Shaping a minibinder for a Methylophaga HEPN domain

The target is a MAE-28990/MAE-18760-like HEPN domain-containing protein from Methylophaga: MKGHNYIEASIHAILSFQMLEEVLKICIGLSYEIIQLSVPKPVKFRFQEKDINNLPLGSLISKYKDISSKPEQADEIKKITKWRNFIAHNAFRHEFLSRTGKSPFDKHSPEDIGKVLTETTRLISCLAEEIKELQQILKSLKGNKA

The starting binder has 88 residues: MSDSTIDRLESLAQFVQDFMKRVPPDIEELRPANEDFEDADSGSESSDSDGHDTVVILAEAIPVIPVLADVLRDLIADRRRERRRARR

Predicted structure:
Amino acid sequence: MKGHNYIEASIHAILSFQMLEEVLKICIGLSYEIIQLSVPKPVKFRFQEKDINNLPLGSLISKYKDISSKPEQADEIKKITKWRNFIAHNAFRHEFLSRTGKSPFDKHSPEDIGKVLTETTRLISCLAEEIKELQQILKSLKGNKA
Amino acid sequence: MSDSTIDRLESLAQFVQDFMKRVPPDIEELRPANEDFEDADSGSESSDSDGHDTVVILAEAIPVIPVLADVLRDLIADRRRERRRARR
């Protein structure tokens, strides 16, 4: 059943956007901690986790772009997340129409969903590697506070 | 380090584990018979073939998520150690 493969791809894409959002929050938080520990006195940088964790995805991408050494990656993330609302809107409707014997909408492409999933998971992996690097920097900064 | 920071990281790590469990078992298990799609270019009524390209792409995406699971586990461990030191 062609509708089955489409809904599975859509579910994975939606879930991958959830992971991307949470990974961005981690990247921003670690970057802010590094800044907080690195600014010279008397300057202090202060933030609360709720200032990051309560932001919508678009705001998270903007914050990430401001602090990232890879502004092109922030633009890639912005580009791919434009698909989120389209996929979420169509996934349930496509499954419902298939189960009632009605023809699904033909205006969406499984290939486009597959490309979105591939790009989103690649970006998640890139951000995961960045988190690893940021945590090593943070450990070094905390080890020097003795 | 607040309990909410570690709780959020643990929740995400569990979500990643659950996501990996949803990975399709085999690309061939999801392939339809695709002879119809290779045989005809029907144009505007059906925009593209469905299913098999999507399954291939899903299979290619899956290996990158285990990296995130490992990174989260290490980060959680570090945050727990920091919380213990901060209590002294």

The site is a mostly helical surface, met by the binder's first and third helices. Its hydrophobic middle includes target Leu15, Met19, Val23 and Ile26, with charged residues such as Glu8, Glu33, Glu49 and Lys139 around it. All structures and binding outcomes here are computed, not measured, and may be mistaken. Every swap is in the binder, and each step builds on the best design so far.

Binder Ser4 grazes target Glu49, and binder Leu75 rests on target Gln135. Should we expect Ser4→Asp + Leu75→Val to leave binding intact, or change it? Change it, for the worse. Val75 still meets target Gln135, while Asp4 has no lasting partner. A shorter side chain at 75 or an acid near target Glu49 could be responsible.

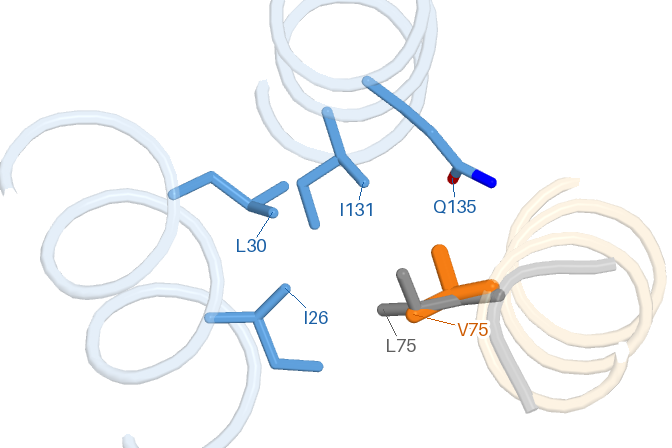
Leu75→Val beside target Ile26, Leu30, Ile131 and Gln135, with the old side chain gray, the new one orange and target residues blue. These views use one predicted model apiece and draw its polar contacts as dashes; the discussion ignores those that don't recur across predictions.

Binder Phe19 lies against target Leu15 and Met19, and binder Leu68 against target Met19, Val23 and Ala128. Does Phe19→Val + Leu68→Asn outperform the best design so far? No, it is predicted to bind far less well, and its placement is uncertain. Shrinking one hydrophobic contact and making another polar probably undermines the middle of the interface.

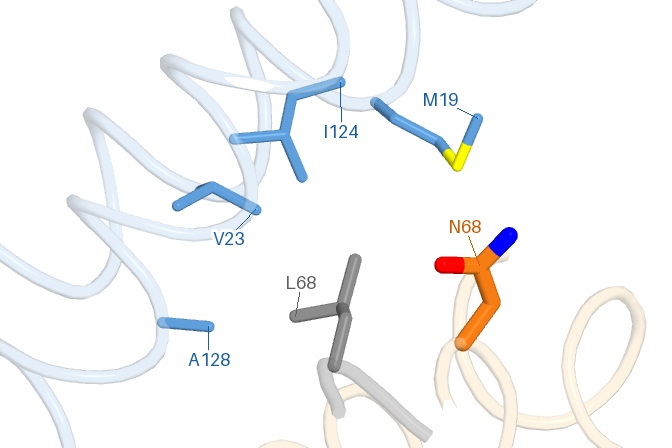
Leu68→Asn, laid onto the earlier design's pose, near target Met19, Val23, Ile124 and Ala128.

In the first helix, Leu12 touches target Glu22 and Phe19 covers target Leu15 and Met19; binder Phe37 has no regular partner. Does binding get worse or better with Leu12→Ala + Phe19→Arg + Phe37→Arg? Worse, most likely. Arg19 keeps both contacts and hydrogen-bonds to the backbone of target His12, but Ala12 hardly reaches target Glu22, and binder Leu68 leaves target Ala128. The added bond apparently cannot offset thinner packing.

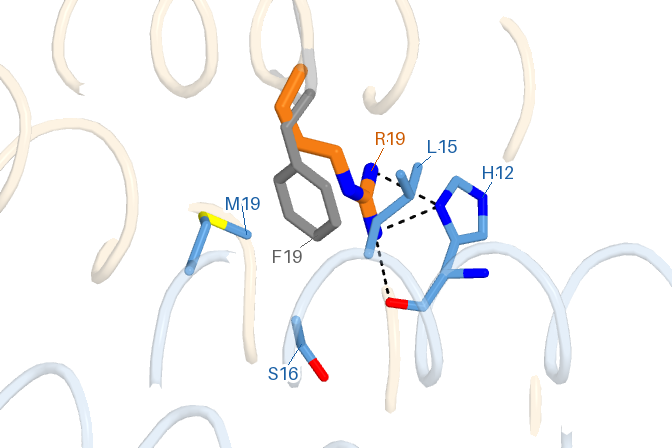
Phe19→Arg among target His12, Leu15, Ser16 and Met19.

Binder Arg8 leans on target Asn53, binder Val71 sits among target Ala128, Ile131 and Lys132, and binder Ser49 makes no consistent contact. Does Arg8→Met + Ser49→Asp + Val71→Ile reduce the predicted hold? Yes, greatly. No reliable bound arrangement emerges, so contacts cannot tell us whether lost charge, added charge or extra bulk matters most.

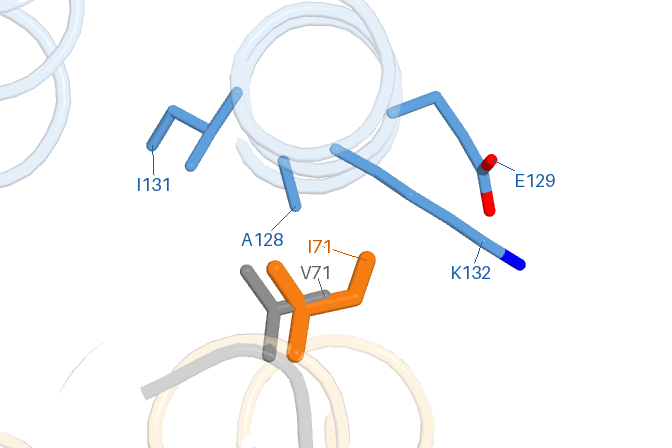
Val71→Ile beside target Ala128, Glu129, Ile131 and Lys132.

Binder Leu12 meets target Glu22, binder Pro24 packs against target His12, and binder Leu30 forms a backbone hydrogen bond with target Asn5. Is Leu12→His + Pro24→Leu + Leu30→Phe expected to keep, gain or lose binding? It is likely to lose a great deal, and its position on the target is unresolved. Removing proline might alter the backbone, though any of these swaps could contribute.

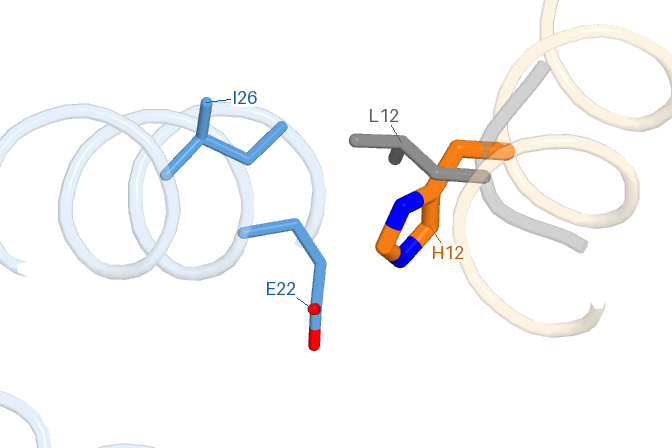
Leu12→His near target Glu22 and Ile26.

Binder Phe19 covers target Leu15 and Met19, while binder Leu72 only brushes target Ile26. Should we expect Phe19→Ile + Leu72→Phe to change binding? Yes, much for the worse, with no dependable placement. Both positions stay hydrophobic, which suggests that side-chain shape matters as well as oiliness.

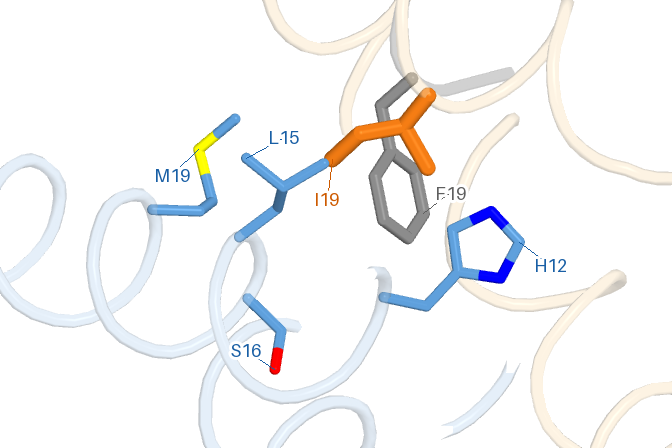
Phe19→Ile among target His12, Leu15, Ser16 and Met19.

Binder Leu9 rests on target Ile26, and binder Leu75 on target Gln135. Does Leu9→Phe + Leu75→Ala outperform the best design so far? No, predicted binding falls far short, and how the variant sits is unclear. The ring may crowd its neighbors, or alanine may leave a gap.

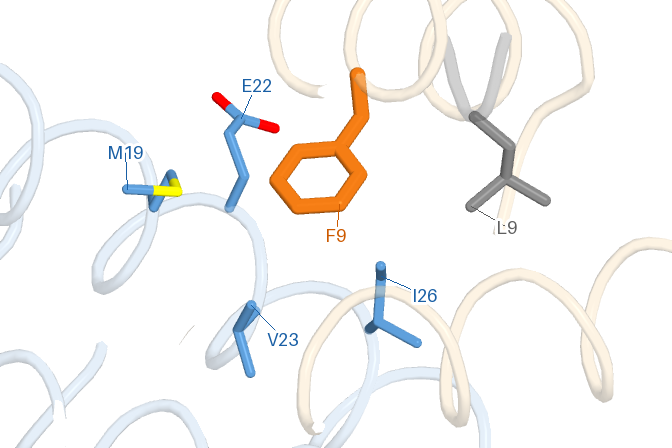
Leu9→Phe, laid onto the earlier design's pose, near target Met19, Glu22, Val23 and Ile26.

Binder Phe15 packs against target Leu15, Gln18 and Met19, binder Leu75 meets target Gln135, and binder Asp48 has no stable contact. Does binding get worse or better with Phe15→Tyr + Asp48→Asn + Leu75→Trp? Much worse, most likely, and no trustworthy pose is found. Burying a hydroxyl could be costly, as could fitting tryptophan into leucine's space. Smaller and larger replacements at 75 have now both accompanied losses.

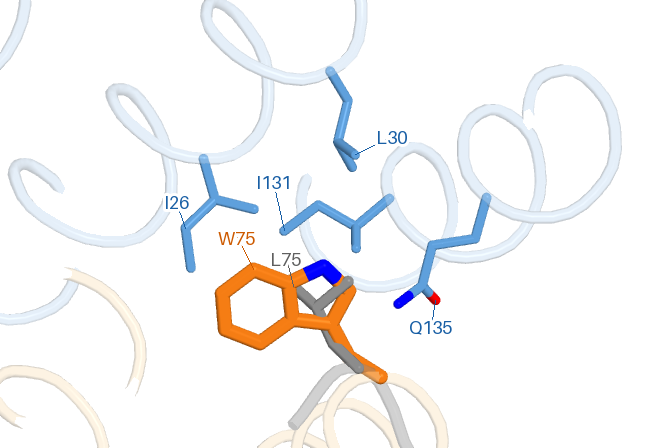
Leu75→Trp beside target Ile26, Leu30, Ile131 and Gln135.

Binder Leu12 packs only against target Glu22, and binder Asp74 has no steady partner. Does Leu12→Phe + Asp74→Ser reduce the predicted hold? No, the hold becomes firmer, and this is now the best design so far. Phe12 spreads across target Met19, Glu22, Val23 and Ile26, while Ser74 hydrogen-bonds to target Gln135, including through backbone. A large nonpolar ring plausibly fills this patch better than leucine, alanine or the more polar histidine. Both swaps add contacts, so we cannot divide the credit.

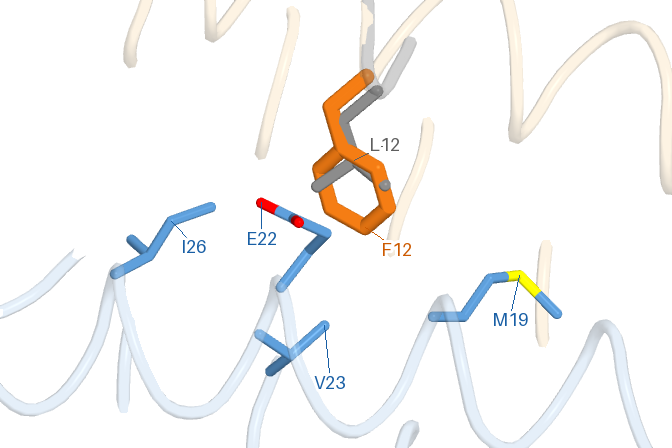
Leu12→Phe among target Met19, Glu22, Val23 and Ile26.

In this new design, Leu68 touches target Val23 and Ala128, and binder Ile27 has no lasting contact. Is Ile27→Val + Leu68→Phe expected to keep, gain or lose binding? It is likely to lose heavily. The binder shifts, with Phe68 lying on target Met19, Glu22 and Val23. Despite new contacts from binder Ser2 and Leu9, the first helix loses packing against target Glu22, Glu49 and Asn53. The new ring may compete for the patch that binder Phe12 occupies.

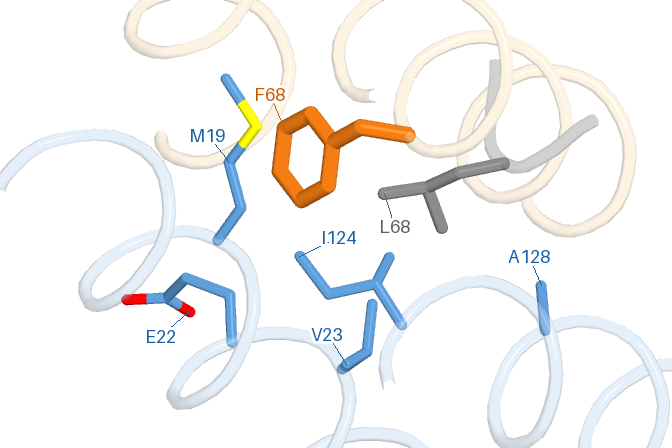
Leu68→Phe near target Met19, Glu22, Val23, Ile124 and Ala128.

Binder Phe15 covers target Leu15, Gln18 and Met19, whereas binder Glu29 and Asp36 lack regular partners. Should we expect Phe15→Thr + Glu29→Asn + Asp36→Leu to leave binding intact? No, we should expect a large decline. Thr15 loses the ring's contacts, Asn29 merely grazes target Lys2, and Leu36 gains nothing. Lost packing at 15 is the likeliest cause, and the earlier tyrosine result hints that a polar group is unwelcome there too.

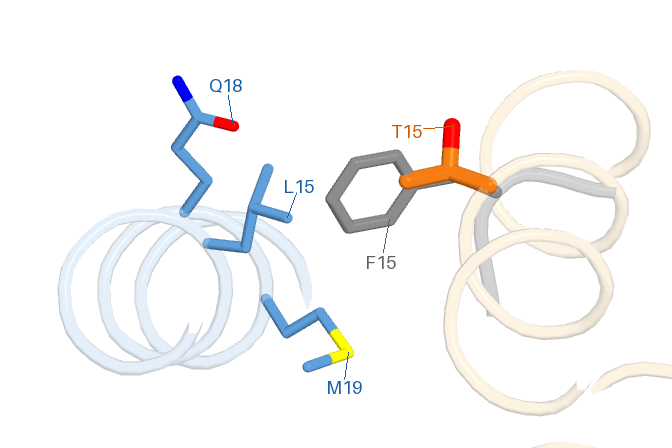
Phe15→Thr beside target Leu15, Gln18 and Met19.

Binder Arg79 forms a salt bridge with target Glu33, though it also sits near the like-charged target Lys142. Binder Val67 brushes target Ala128 and Glu129, and binder Glu35 has no consistent contact. Does Glu35→Asp + Val67→Ala + Arg79→Asn outperform the best design so far? No, it is predicted to bind far more weakly. The binder moves, and none of the new residues engages the target steadily. The salt bridge may be worth more than the nearby repulsion costs.

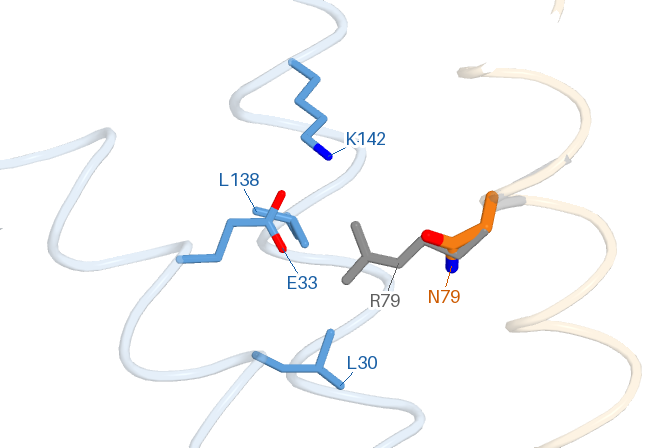
Arg79→Asn near target Leu30, Glu33, Leu138 and Lys142.

Binder Arg8 leans on target Asn53, while Pro32, in a binder loop, has no stable partner. Does binding get worse or better with Arg8→His + Pro32→Thr? Worse, most likely. His8 scarcely reaches target Asn53, and binder Ala61 loses its contact with target Thr121. Together with the methionine variant, this suggests that position 8 benefits from both length and positive charge.

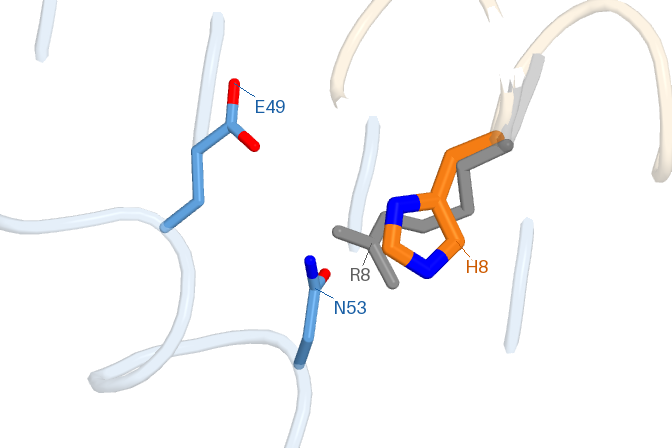
Arg8→His near target Glu49 and Asn53.

Binder Ala61 rests on target Thr121, while binder Asp26 and Pro66 make no lasting contact. Does Asp26→His + Ala61→Gln + Pro66→Ala reduce the predicted hold? No, it strengthens it, and these swaps join Phe12 and Ser74 in the best design so far. His26 packs against and hydrogen-bonds to target Glu8, which would tend to repel aspartate. Gln61 keeps the packing on target Thr121 and hydrogen-bonds to both it and target Ser16. Ala66 finds no partner, but may steady the helix.

The pose adjusts too. Binder Val23 and Leu30 gain packing on target His12 and Glu8 respectively, while binder Phe15, Ile65 and Leu68 each give up a contact. The new polar pairings are a plausible explanation, though no swap is tested alone.

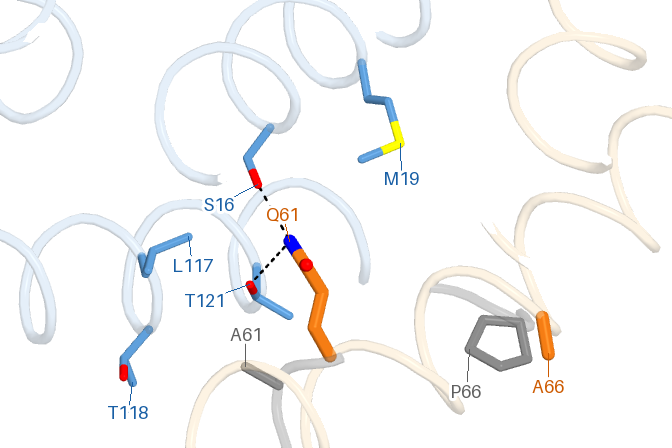
Ala61→Gln + Pro66→Ala, with target Ser16, Met19, Leu117, Thr118 and Thr121.

Binder Ile65 now lies on target Met19, binder Leu75 on target Leu30, Ile131 and Gln135, and binder Asp48 just grazes target Met1. Is Asp48→Gly + Ile65→Glu + Leu75→Gln expected to keep, gain or lose binding? A large loss is likely, and the bound arrangement becomes uncertain. Charged or polar groups probably suit these largely hydrophobic surroundings poorly.

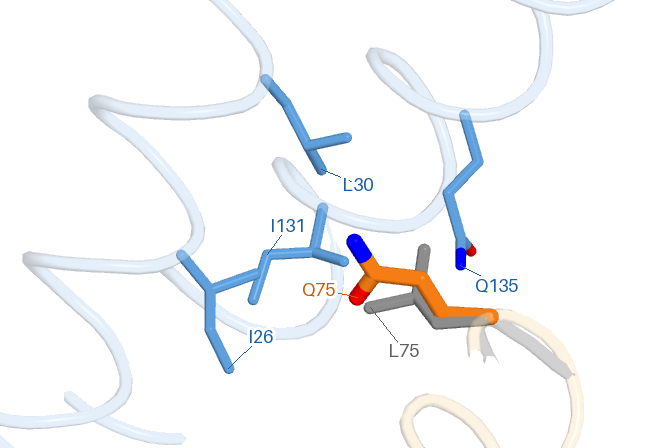
Leu75→Gln beside target Ile26, Leu30, Ile131 and Gln135.

Binder Ile57 packs against target Gly114 and Leu117, while binder Asp78 hydrogen-bonds to target Gln135 and touches target Lys139. Should we expect Ile57→Asp + Asp78→Leu to change binding? Yes, for the worse. Asp57 loses contact, and Leu78 keeps only the packing on target Lys139. As the binder shifts, its Gln61 trades the bond with target Ser16 for one with target Thr118, and its His26 loses the bond to target Glu8. Each swap seems to remove the chemistry its neighbors favor.

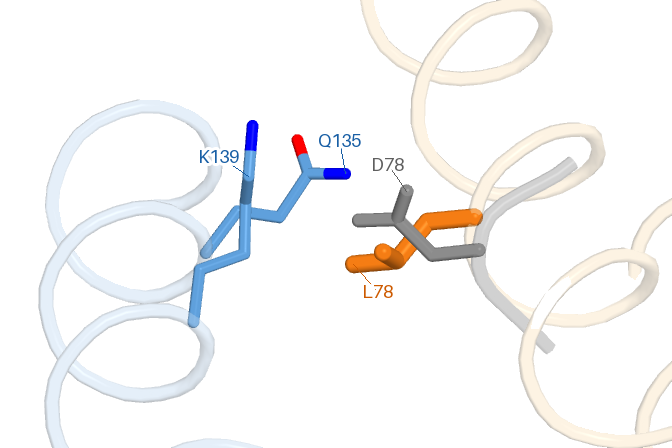
Asp78→Leu beside target Gln135 and Lys139.

Binder Phe19 now spans target His12, Leu15 and Met19, and binder Glu29 has no regular partner. Does Phe19→Ser + Glu29→Asp outperform the best design so far? No, it is predicted to underperform. Ser19 only skims those target residues. Binder Arg22 gains a salt bridge with target Glu8, but binder His26 loses its bond there. Serine is probably too small to replace the ring's packing.

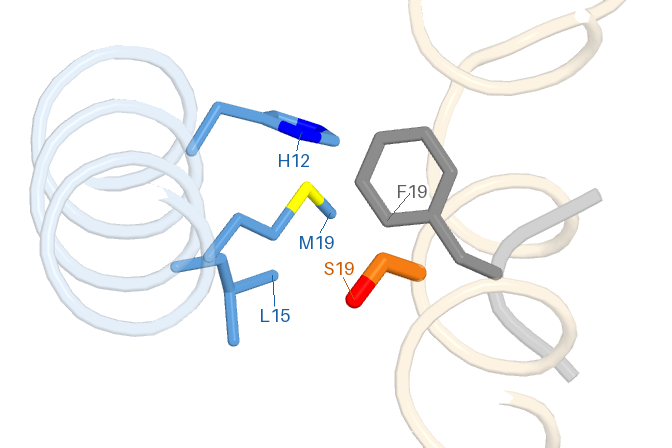
Phe19→Ser near target His12, Leu15 and Met19.

Binder Gly51 lightly touches target Asn5, and binder Phe19 covers target His12, Leu15 and Met19. Does binding get worse or better with Phe19→Ser + Gly51→Leu? Worse, most likely. Leu51 packs against target Asn5, but Ser19 retains only a faint contact with target Met19, and binder Leu30 and Leu75 each lose some packing. Every variant lacking Phe19 has fared worse, which points to the broad ring's value even though other swaps always accompany its loss.

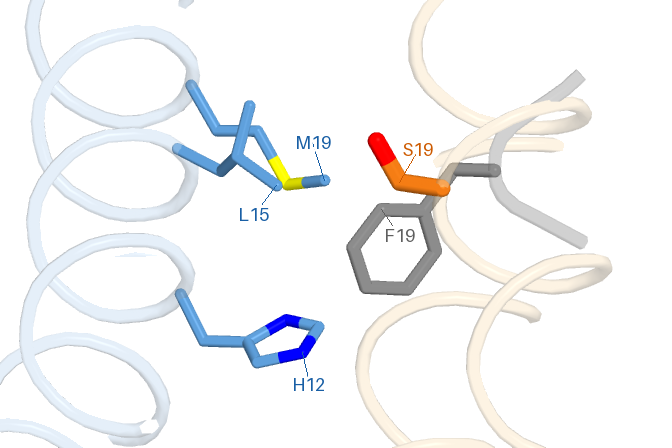
Phe19→Ser, from the variant with Gly51→Leu, near target His12, Leu15 and Met19.

Binder Leu58 packs against target His12 and Leu117, binder Ser74 hydrogen-bonds to target Gln135, and binder Ser47 has no steady contact. Does Ser47→Tyr + Leu58→Thr + Ser74→Thr reduce the predicted hold? Yes, sharply. Tyr47 and Thr58 find no partners, and Thr74 hardly meets target Gln135. The binder shifts, gaining some packing elsewhere but losing its hydrogen bonds to target Glu8 and Ser16. Threonine may be too short at 58, and its branching may hinder bonding at 74.

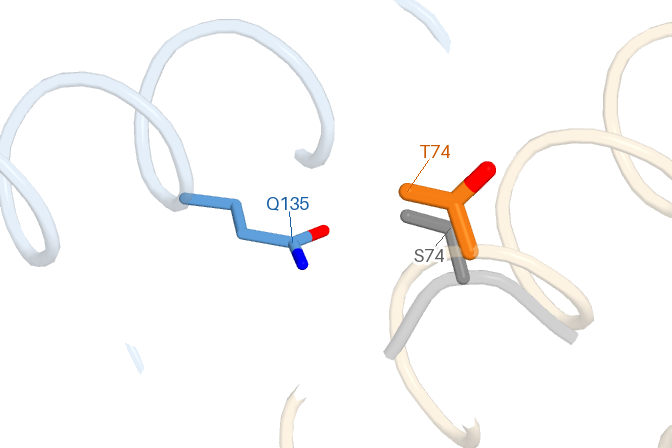
Ser74→Thr beside target Gln135.

The best design overall carries Leu12→Phe + Asp26→His + Ala61→Gln + Pro66→Ala + Asp74→Ser. It is predicted to bind far better than the start, with a confidently modelled interface: MSDSTIDRLESFAQFVQDFMKRVPPHIEELRPANEDFEDADSGSESSDSDGHDTVVILAEQIPVIAVLADVLRSLIADRRRERRRARR

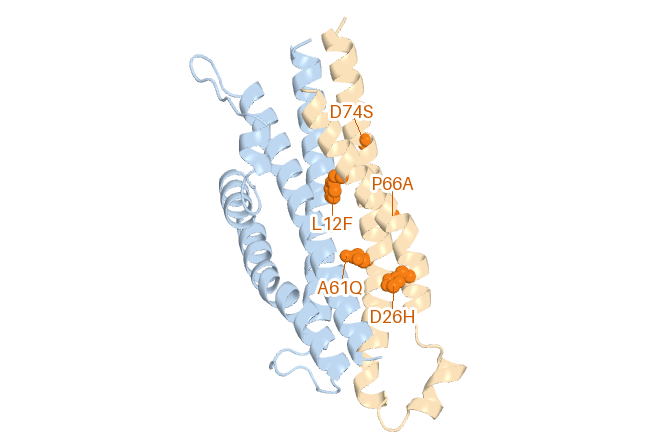
The whole final complex, with the target pale blue, the binder pale orange and side chains that differ from the start as orange spheres.

For this target, the predictions favor closely fitted hydrophobic packing supported by polar partners. Binder positions 12, 15 and 19 favor phenylalanine, covering the target's stretch from His12 to Ile26 and converging on its Met19. Along the third helix they favor keeping aliphatic side chains: Ile57 and Leu58 against target Leu117, Ile65 against target Met19, Leu68 against target Val23, and Val71 and Leu75 against target Ile131.

Around that packing, the predictions favor binder His26 facing target Glu8, binder Gln61 bridging target Ser16 and Thr121, and binder Ser74 and Asp78 bonding to target Gln135. Long, positive side chains appear useful at binder position 8, which pairs with target Glu22 in the final model, and at 79, which pairs with target Glu33.

They argue against shrinking the three rings, making the hydrophobic contacts polar, and adding aromatic bulk at binder positions 68 or 75. Because every step combines swaps, these preferences remain inferences, best supported where several variants agree, as at binder positions 19 and 75.